The target was an Arm DNA-binding domain-containing protein from Gammaproteobacteria, or possibly one domain of it: MALSDTKLRGLYGKPYSGPAEITEGDGLSVRITPAGTITFQYRYRWNGKPVRLTVGRYPSTSLKYARVIVGEMRALYM

The starting binder was an antibody Fv, numbered sequentially along each chain: VH: EVKLLESGPGLVQPSQTLSLTCTVSGFSDTIYVDSWVRQPPGKGLEWIAAIVFWGKKLYNSALKSRLSINRDTSKSQVFLKMNSLQTEDTAIYFCTRLDIIQFRFYWGPGTMVTVSS VL: DIQMTQSPPSLSASLGDKVTITCQASQDISIVLAWYQQKPGKAPRQLIRYADVLMLGTPSRFSGSGSGRDFSFSISNVASEDIASYYCLQTRKGFTFGAGTKLEIK

The predicted pose of the binder on its target:
Amino acid sequence: MALSDTKLRGLYGKPYSGPAEITEGDGLSVRITPAGTITFQYRYRWNGKPVRLTVGRYPSTSLKYARVIVGEMRALYM
Amino acid sequence: EVKLLESGPGLVQPSQTLSLTCTVSGFSDTIYVDSWVRQPPGKGLEWIAAIVFWGKKLYNSALKSRLSINRDTSKSQVFLKMNSLQTEDTAIYFCTRLDIIQFRFYWGPGTMVTVSS
Amino acid sequence: DIQMTQSPPSLSASLGDKVTITCQASQDISIVLAWYQQKPGKAPRQLIRYADVLMLGTPSRFSGSGSGRDFSFSISNVASEDIASYYCLQTRKGFTFGAGTKLEIK
Repeated sequence: MALSDTKLRGLYGKPYSGPAEITEGDGLSVRITPAGTITFQYRYRWNGKPVRLTVGRYPSTSLKYARVIVGEMRALYM
Repeated sequence: EVKLLESGPGLVQPSQTLSLTCTVSGFSDTIYVDSWVRQPPGKGLEWIAAIVFWGKKLYNSALKSRLSINRDTSKSQVFLKMNSLQTEDTAIYFCTRLDIIQFRFYWGPGTMVTVSS
Repeated sequence: DIQMTQSPPSLSASLGDKVTITCQASQDISIVLAWYQQKPGKAPRQLIRYADVLMLGTPSRFSGSGSGRDFSFSISNVASEDIASYYCLQTRKGFTFGAGTKLEIK
């Protein structure tokens, strides 16, 4: 997995110049702003079109719960 | 403020079809599951049917042959039909909406359905 | 369908006791389990999400634990307002309530 709690803790609230999006797999990704704001997103297809859904913000939404939410979304979609 | 309200017939006779409506207001998110749950007098909660926001339907397998769940998203309404009613179907019927992101359920107050001749 | 086995079906406690209710799932449900309190004539009130996370407004004397198949719910320092029935709900695959536990105060 490309994400870890340690990595997110190191990035949160700090100046950031890396890629704006880091993907984990299974549709979960984070979007990171230059100010270090971290947003969890679920990427899926709806009627053939790509959709991005915000599932929470770090740290109020943990990586653990973001993974659970995406798992539930995938289960309901399939 | 999110509000759910059930409406139904109150008293119905055996062999008839139950029709229930749930009206939802105050909910702004698009990622949700609507469900019907019933509770016979003095007994526990039984989930009976659900409809996911993009249209997938789920039914309690023991009741599936008698159930139909539908919705009108433009009116924010969810409907339940249950065929071939029996006295054992007497219960309070609740609707509930799950906000998937928050894992939070919003409940209506329930409507009593009595199946009696 | 996933079955949820909830124990005990009823319990009697004194004020100030700690009580524990368990739910066992027939399949792995990760942490996708909620706990509910229901008082007579009212809709269920959700107390806990994700097995162990208190909903806003849930008193801290309530707690939950578990993952996979085995889950516990506890009330420490039981108070008279805790007289109710309690239910677990799994939503990992379909929706299944436990049979419920009726709590009485002696």

The site was largely hydrophobic, combining a helical stretch from Lys64 to Tyr77 with neighboring strands bearing Trp46, Leu53 and Val55. Heavy-chain Ile31, Val52, Trp54, Ile100 and Ile101 covered these strand residues and the target's Met73, Leu76 and Tyr77. Light-chain Ile31, Tyr50 and Val53 gathered around the target's Tyr65 and Val68, while light-chain Val32 touched its Glu72 and light-chain Arg92 formed a salt bridge with that glutamate. All structures and binding effects described here were predicted by computation, and none was measured.

Heavy-chain F53L left predicted affinity about the same. Neither phenylalanine nor leucine made steady contact with the target from this CDR-H2 position, so the exchange apparently had little to disturb. Phe53 was retained.

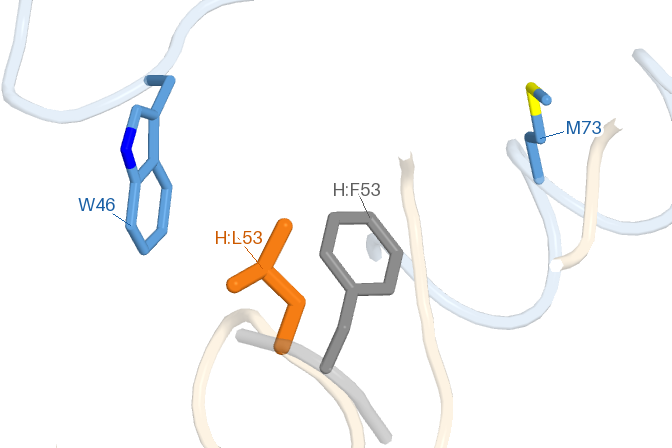
Heavy-chain F53L is shown near the target's Trp46 and Met73, with the old side chain gray, the new one orange and target residues blue. Here and below, any dashes link polar atoms that lie close in one sampled model; the description keeps to bonds found in a majority of the models.

With heavy-chain W54F and I101T, computed binding went up. In CDR-H2, Phe54 kept the tryptophan's contacts with the target's Trp46, Leu76 and Tyr77 but gave up Met73. In CDR-H3, Thr101, branched like isoleucine, still met the target's Val55. Heavy-chain Phe53 now reached the target's Leu53, and the light-chain Arg92 salt bridge disappeared. A smaller ring may have let the loop settle more closely, though neither mutation could be credited alone. Both were carried forward.

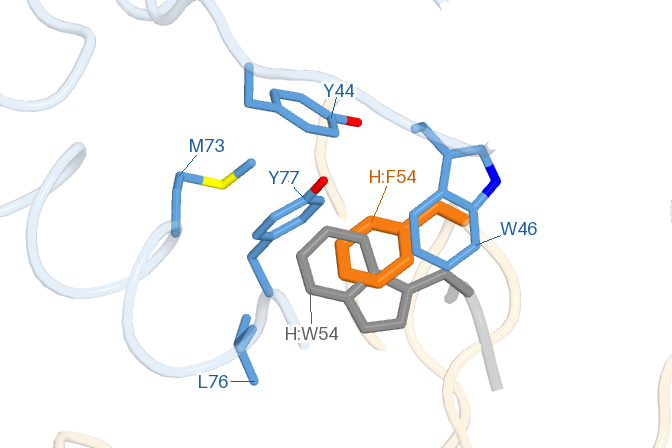
Heavy-chain W54F is shown with the target's Trp46, Met73, Leu76 and Tyr77.

The heavy-chain I31F mutant was expected to be a weaker binder than the best design so far. This CDR-H1 position lay against the target's Leu53 and Met73 with either side chain, but heavy-chain Phe53 lost its contact with Leu53. The added ring may have crowded out its neighbor, and Ile31 stayed.

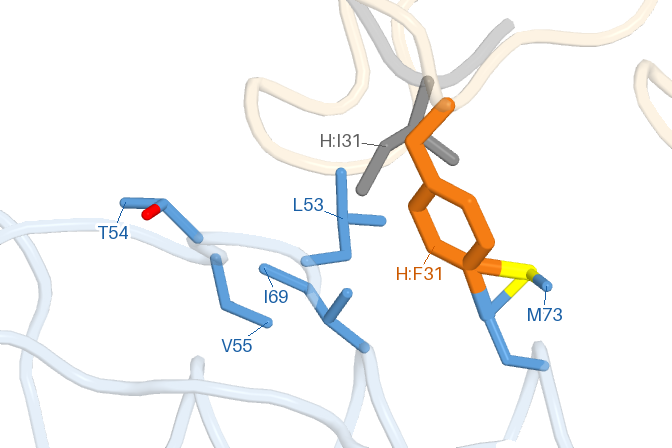
Heavy-chain I31F is shown with the target's Leu53, Val55 and Met73.

Combining heavy-chain K56I with light-chain V53Y lowered predicted affinity. Lys56, in CDR-H2, had been hydrogen-bonded to the backbone of the target's Leu76, whereas isoleucine rested against Tyr77. In CDR-L2, tyrosine made fuller contact with the target's Tyr65, which valine had only grazed. Lysine suits the end of a helix, where backbone carbonyls lack partners, and the new packing may not have repaid the lost bond. Neither mutation was kept.

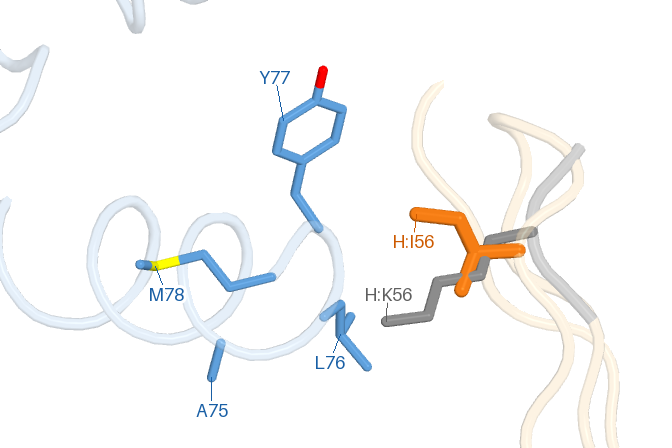
Heavy-chain K56I is shown with the target's Leu76, Tyr77 and Met78.

Computed binding went down sharply with heavy-chain F54W and I100S. Phe54 had touched the target's Trp46, Leu76 and Tyr77, and Ile100 in CDR-H3 its Met73, but the mutant could not be placed reliably on the target. Because the starting design had accommodated tryptophan, the small, polar serine was the likelier cause, although it was not tested alone. Both mutations were discarded.

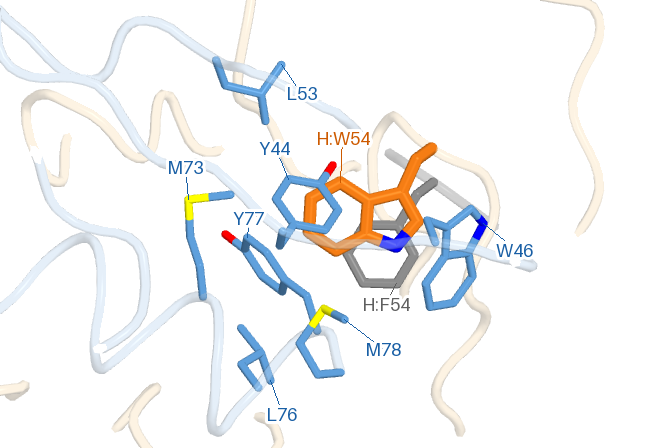
Heavy-chain F54W is shown with the target's Trp46, Met73, Leu76 and Tyr77.

The light-chain V32N mutant ranked far worse. Valine in CDR-L1 had lain against the target's Glu72, and with asparagine no dependable model of the complex emerged. An amide can pair with glutamate, but only in the right geometry; here it may have been buried without a partner. The mutation was dropped.

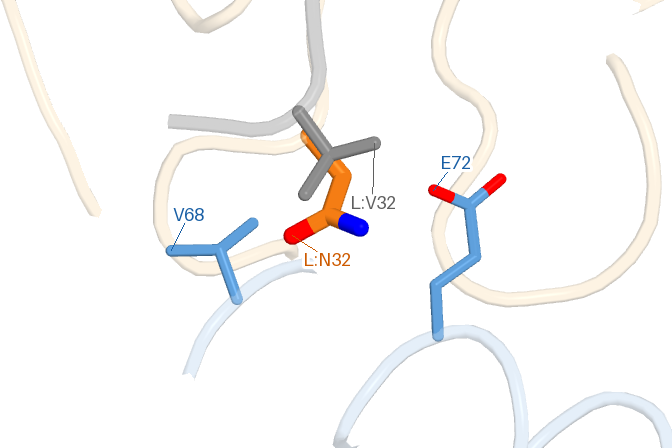
Light-chain V32N is shown with the target's Val68 and Glu72.

Predicted affinity fell with light-chain V53M. Like the earlier tyrosine, methionine turned a glancing touch on the target's Tyr65 into fuller contact, so the contacts did not explain the decline. Extra bulk seemed to offer no advantage here, and valine remained.

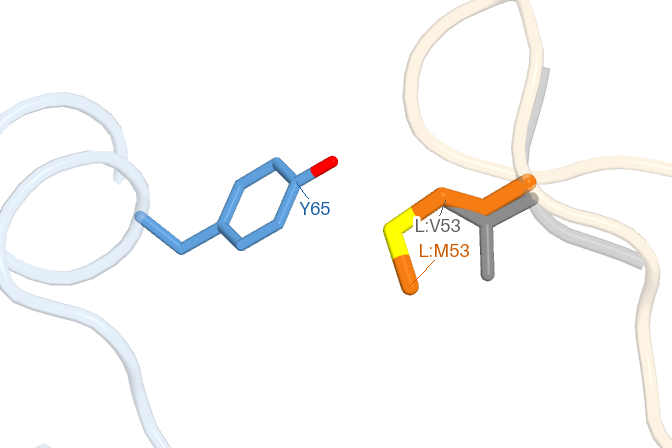
Light-chain V53M is shown with the target's Tyr65.

The light-chain G94L mutant ranked better and became the best design so far. Neither residue steadily touched the target from this CDR-L3 position. Replacing glycine restricts a backbone and might have steadied the loop, but the contacts offered no evidence for this.

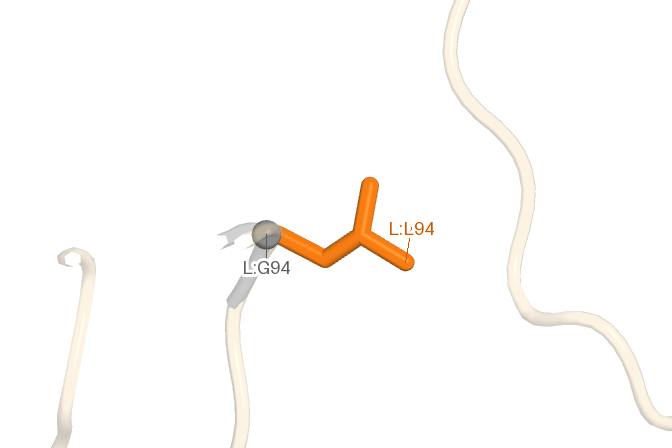
Light-chain G94L is shown, with no target residue close enough to be drawn.

Heavy-chain D29G and L98H were not the only way to vary the heavy chain.

I31D and K56V in the heavy chain produced a large fall in predicted affinity. Ile31 had covered the target's Leu53 and Met73, and Lys56 had bonded to the backbone of its Leu76; the mutant's position on the target was too uncertain to assign contacts. Aspartate is costly to bury against hydrophobic residues, and valine's side chain cannot donate a hydrogen bond, so either could have been responsible. The pair was rejected.

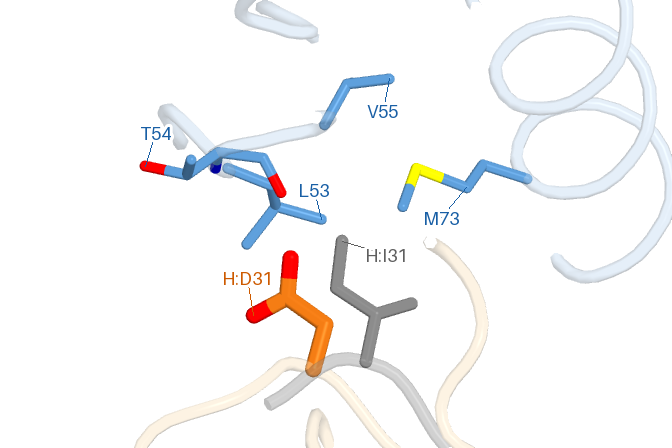
Heavy-chain I31D is shown with the target's Leu53, Val55 and Met73.

For heavy-chain D29G and L98H, computed binding went up. Position 29 in CDR-H1 and position 98 in CDR-H3 had no steady target contact before or after, leaving the gain unexplained and its source unresolved. Both mutations joined the best design so far.

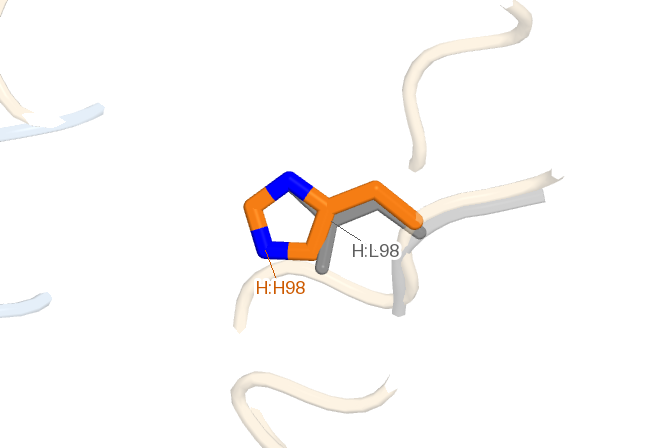
Heavy-chain L98H is shown, with no target residue close enough to be drawn.

Light-chain Y50R gave a mutant expected to bind more weakly. The CDR-L2 tyrosine had spanned the target's Tyr65 and Val68, while arginine reached only Tyr65. Elsewhere, heavy-chain Lys56 gained a hydrogen bond to the backbone of the target's Tyr77, heavy-chain His98 bonded to its Glu72, and heavy-chain Ile100 leaned against that glutamate. These additions apparently did not make up for a broad ring on the helix, and Tyr50 was retained.

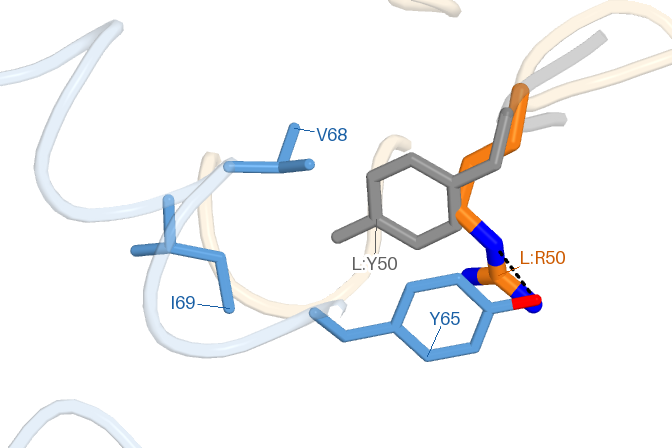
Light-chain Y50R is shown with the target's Tyr65, Val68 and Ile69.

The mutant carrying heavy-chain I31V and F53Y ranked worse. Valine preserved isoleucine's contacts with the target's Leu53 and Met73. Phe53 by now touched both as well, but tyrosine kept only Leu53. Heavy-chain Ile100 gained contact with the target's Glu72, while heavy-chain Thr101 lost its Ile69. A shorter side chain and an added hydroxyl could each have loosened this hydrophobic cluster, and neither was adopted.

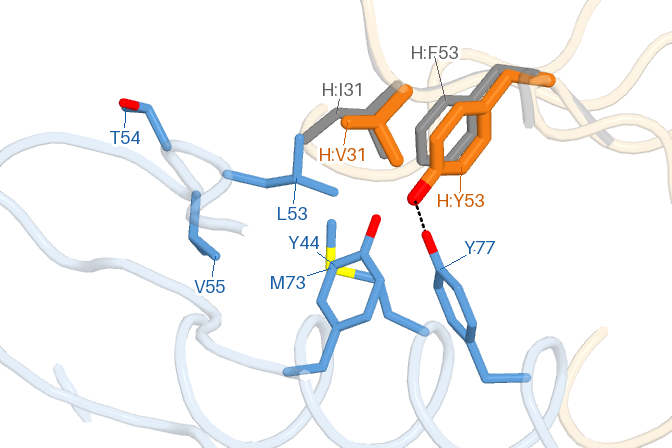
Heavy-chain F53Y and I31V are shown with the target's Leu53, Val55 and Met73.

Predicted affinity fell with heavy-chain V33I and light-chain Y50A. Isoleucine in CDR-H1 pressed against the target's Leu76, which valine had just brushed. Alanine, however, lost the target's Val68 and scarcely reached Tyr65, while heavy-chain Phe103 gained contact with both and with Ile69. As with arginine, removing the tyrosine ring was a plausible cause, though the accompanying mutation prevented a firm assignment. Both were set aside.

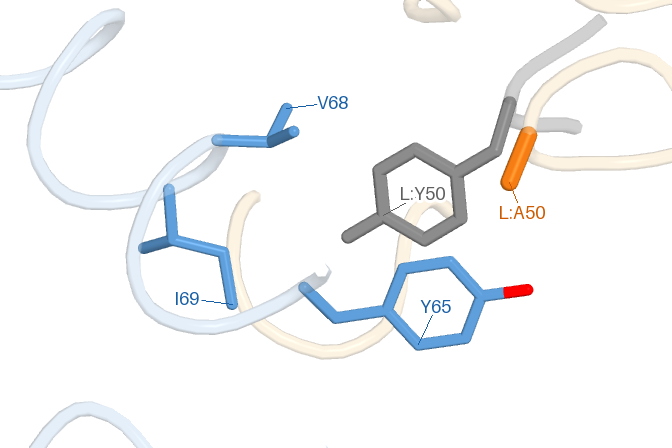
Light-chain Y50A is shown with the target's Tyr65, Val68 and Ile69.

The light-chain V32A mutant was expected to be a stronger binder, and the mutation was kept. Valine at this stage had lightly touched the target's Val68 and Glu72; alanine grazed only Val68. Heavy-chain His98 and Ile100 engaged Glu72, and heavy-chain Lys56 bonded to the backbone of the target's Tyr77. The same contacts had appeared with Y50R, so they did not guarantee improvement, but this time Tyr50 was intact. Given the asparagine result, a small, nonpolar residue seemed to suit this position, perhaps by leaving room around Glu72.

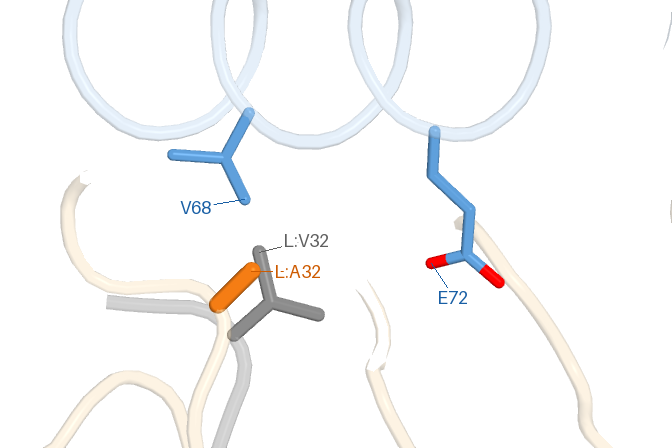
Light-chain V32A is shown with the target's Val68 and Glu72.

With light-chain I31Q, computed binding went down. Isoleucine in CDR-L1 had lain across the target's Lys64, Tyr65 and Val68, whereas glutamine retained only Lys64. Light-chain Val53 gained contact with Tyr65 and light-chain Thr91 bonded to the target's Glu72, but heavy-chain Thr101 lost the target's Ile69. The polar side chain probably covered the hydrophobic helix face less well, and isoleucine stayed.

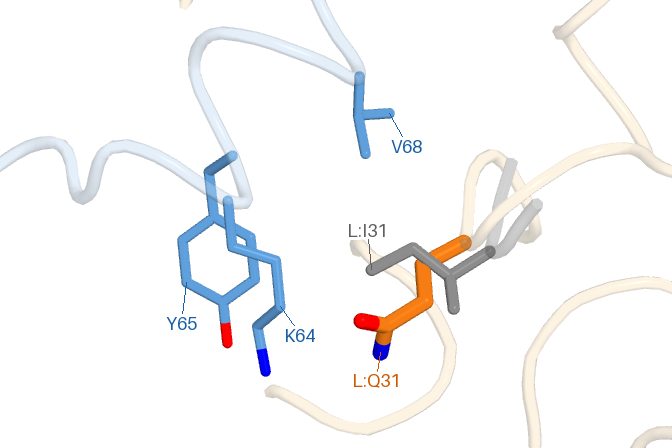
Light-chain I31Q is shown with the target's Lys64, Tyr65 and Val68.

The best design overall carried heavy-chain D29G, W54F, L98H and I101T with light-chain V32A and G94L. It ranked far better than the start, with a confidently predicted interface. Its sequence was: VH: EVKLLESGPGLVQPSQTLSLTCTVSGFSGTIYVDSWVRQPPGKGLEWIAAIVFFGKKLYNSALKSRLSINRDTSKSQVFLKMNSLQTEDTAIYFCTRHDITQFRFYWGPGTMVTVSS VL: DIQMTQSPPSLSASLGDKVTITCQASQDISIALAWYQQKPGKAPRQLIRYADVLMLGTPSRFSGSGSGRDFSFSISNVASEDIASYYCLQTRKLFTFGAGTKLEIK

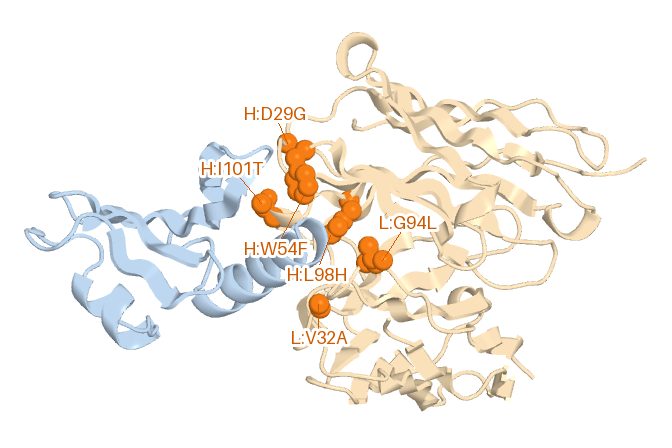
The final complex is shown with the target pale blue, the binder pale orange and side chains differing from the start as orange spheres.

The predictions favored well-fitted hydrophobic coverage of this target. Heavy-chain Ile31 and Phe53 shared its Leu53 and Met73, Val52 met Leu76, and Phe54 faced Trp46 and Tyr77. Heavy-chain Ile100 covered the target's Ile69, Glu72 and Met73, with Thr101 against Val55 and Ile69. Around the target's Tyr65 and Val68, the preferred light-chain residues were a branched hydrophobe at 31, a small nonpolar residue at 32 and an aromatic ring at 50.

Hydrogen-bond donors completed the modelled interface: heavy-chain Lys56 at the backbone of the target's Leu76 to Met78, heavy-chain His98 at Glu72, and light-chain Arg92 at the backbone of Gly71. The predictions argued against polar replacements at position 31 of either chain, heavy-chain 100 or light-chain 32, against losing heavy-chain Lys56 or light-chain Tyr50, and against added bulk at heavy-chain 31 or light-chain 53, although several of these warnings rested on paired mutations.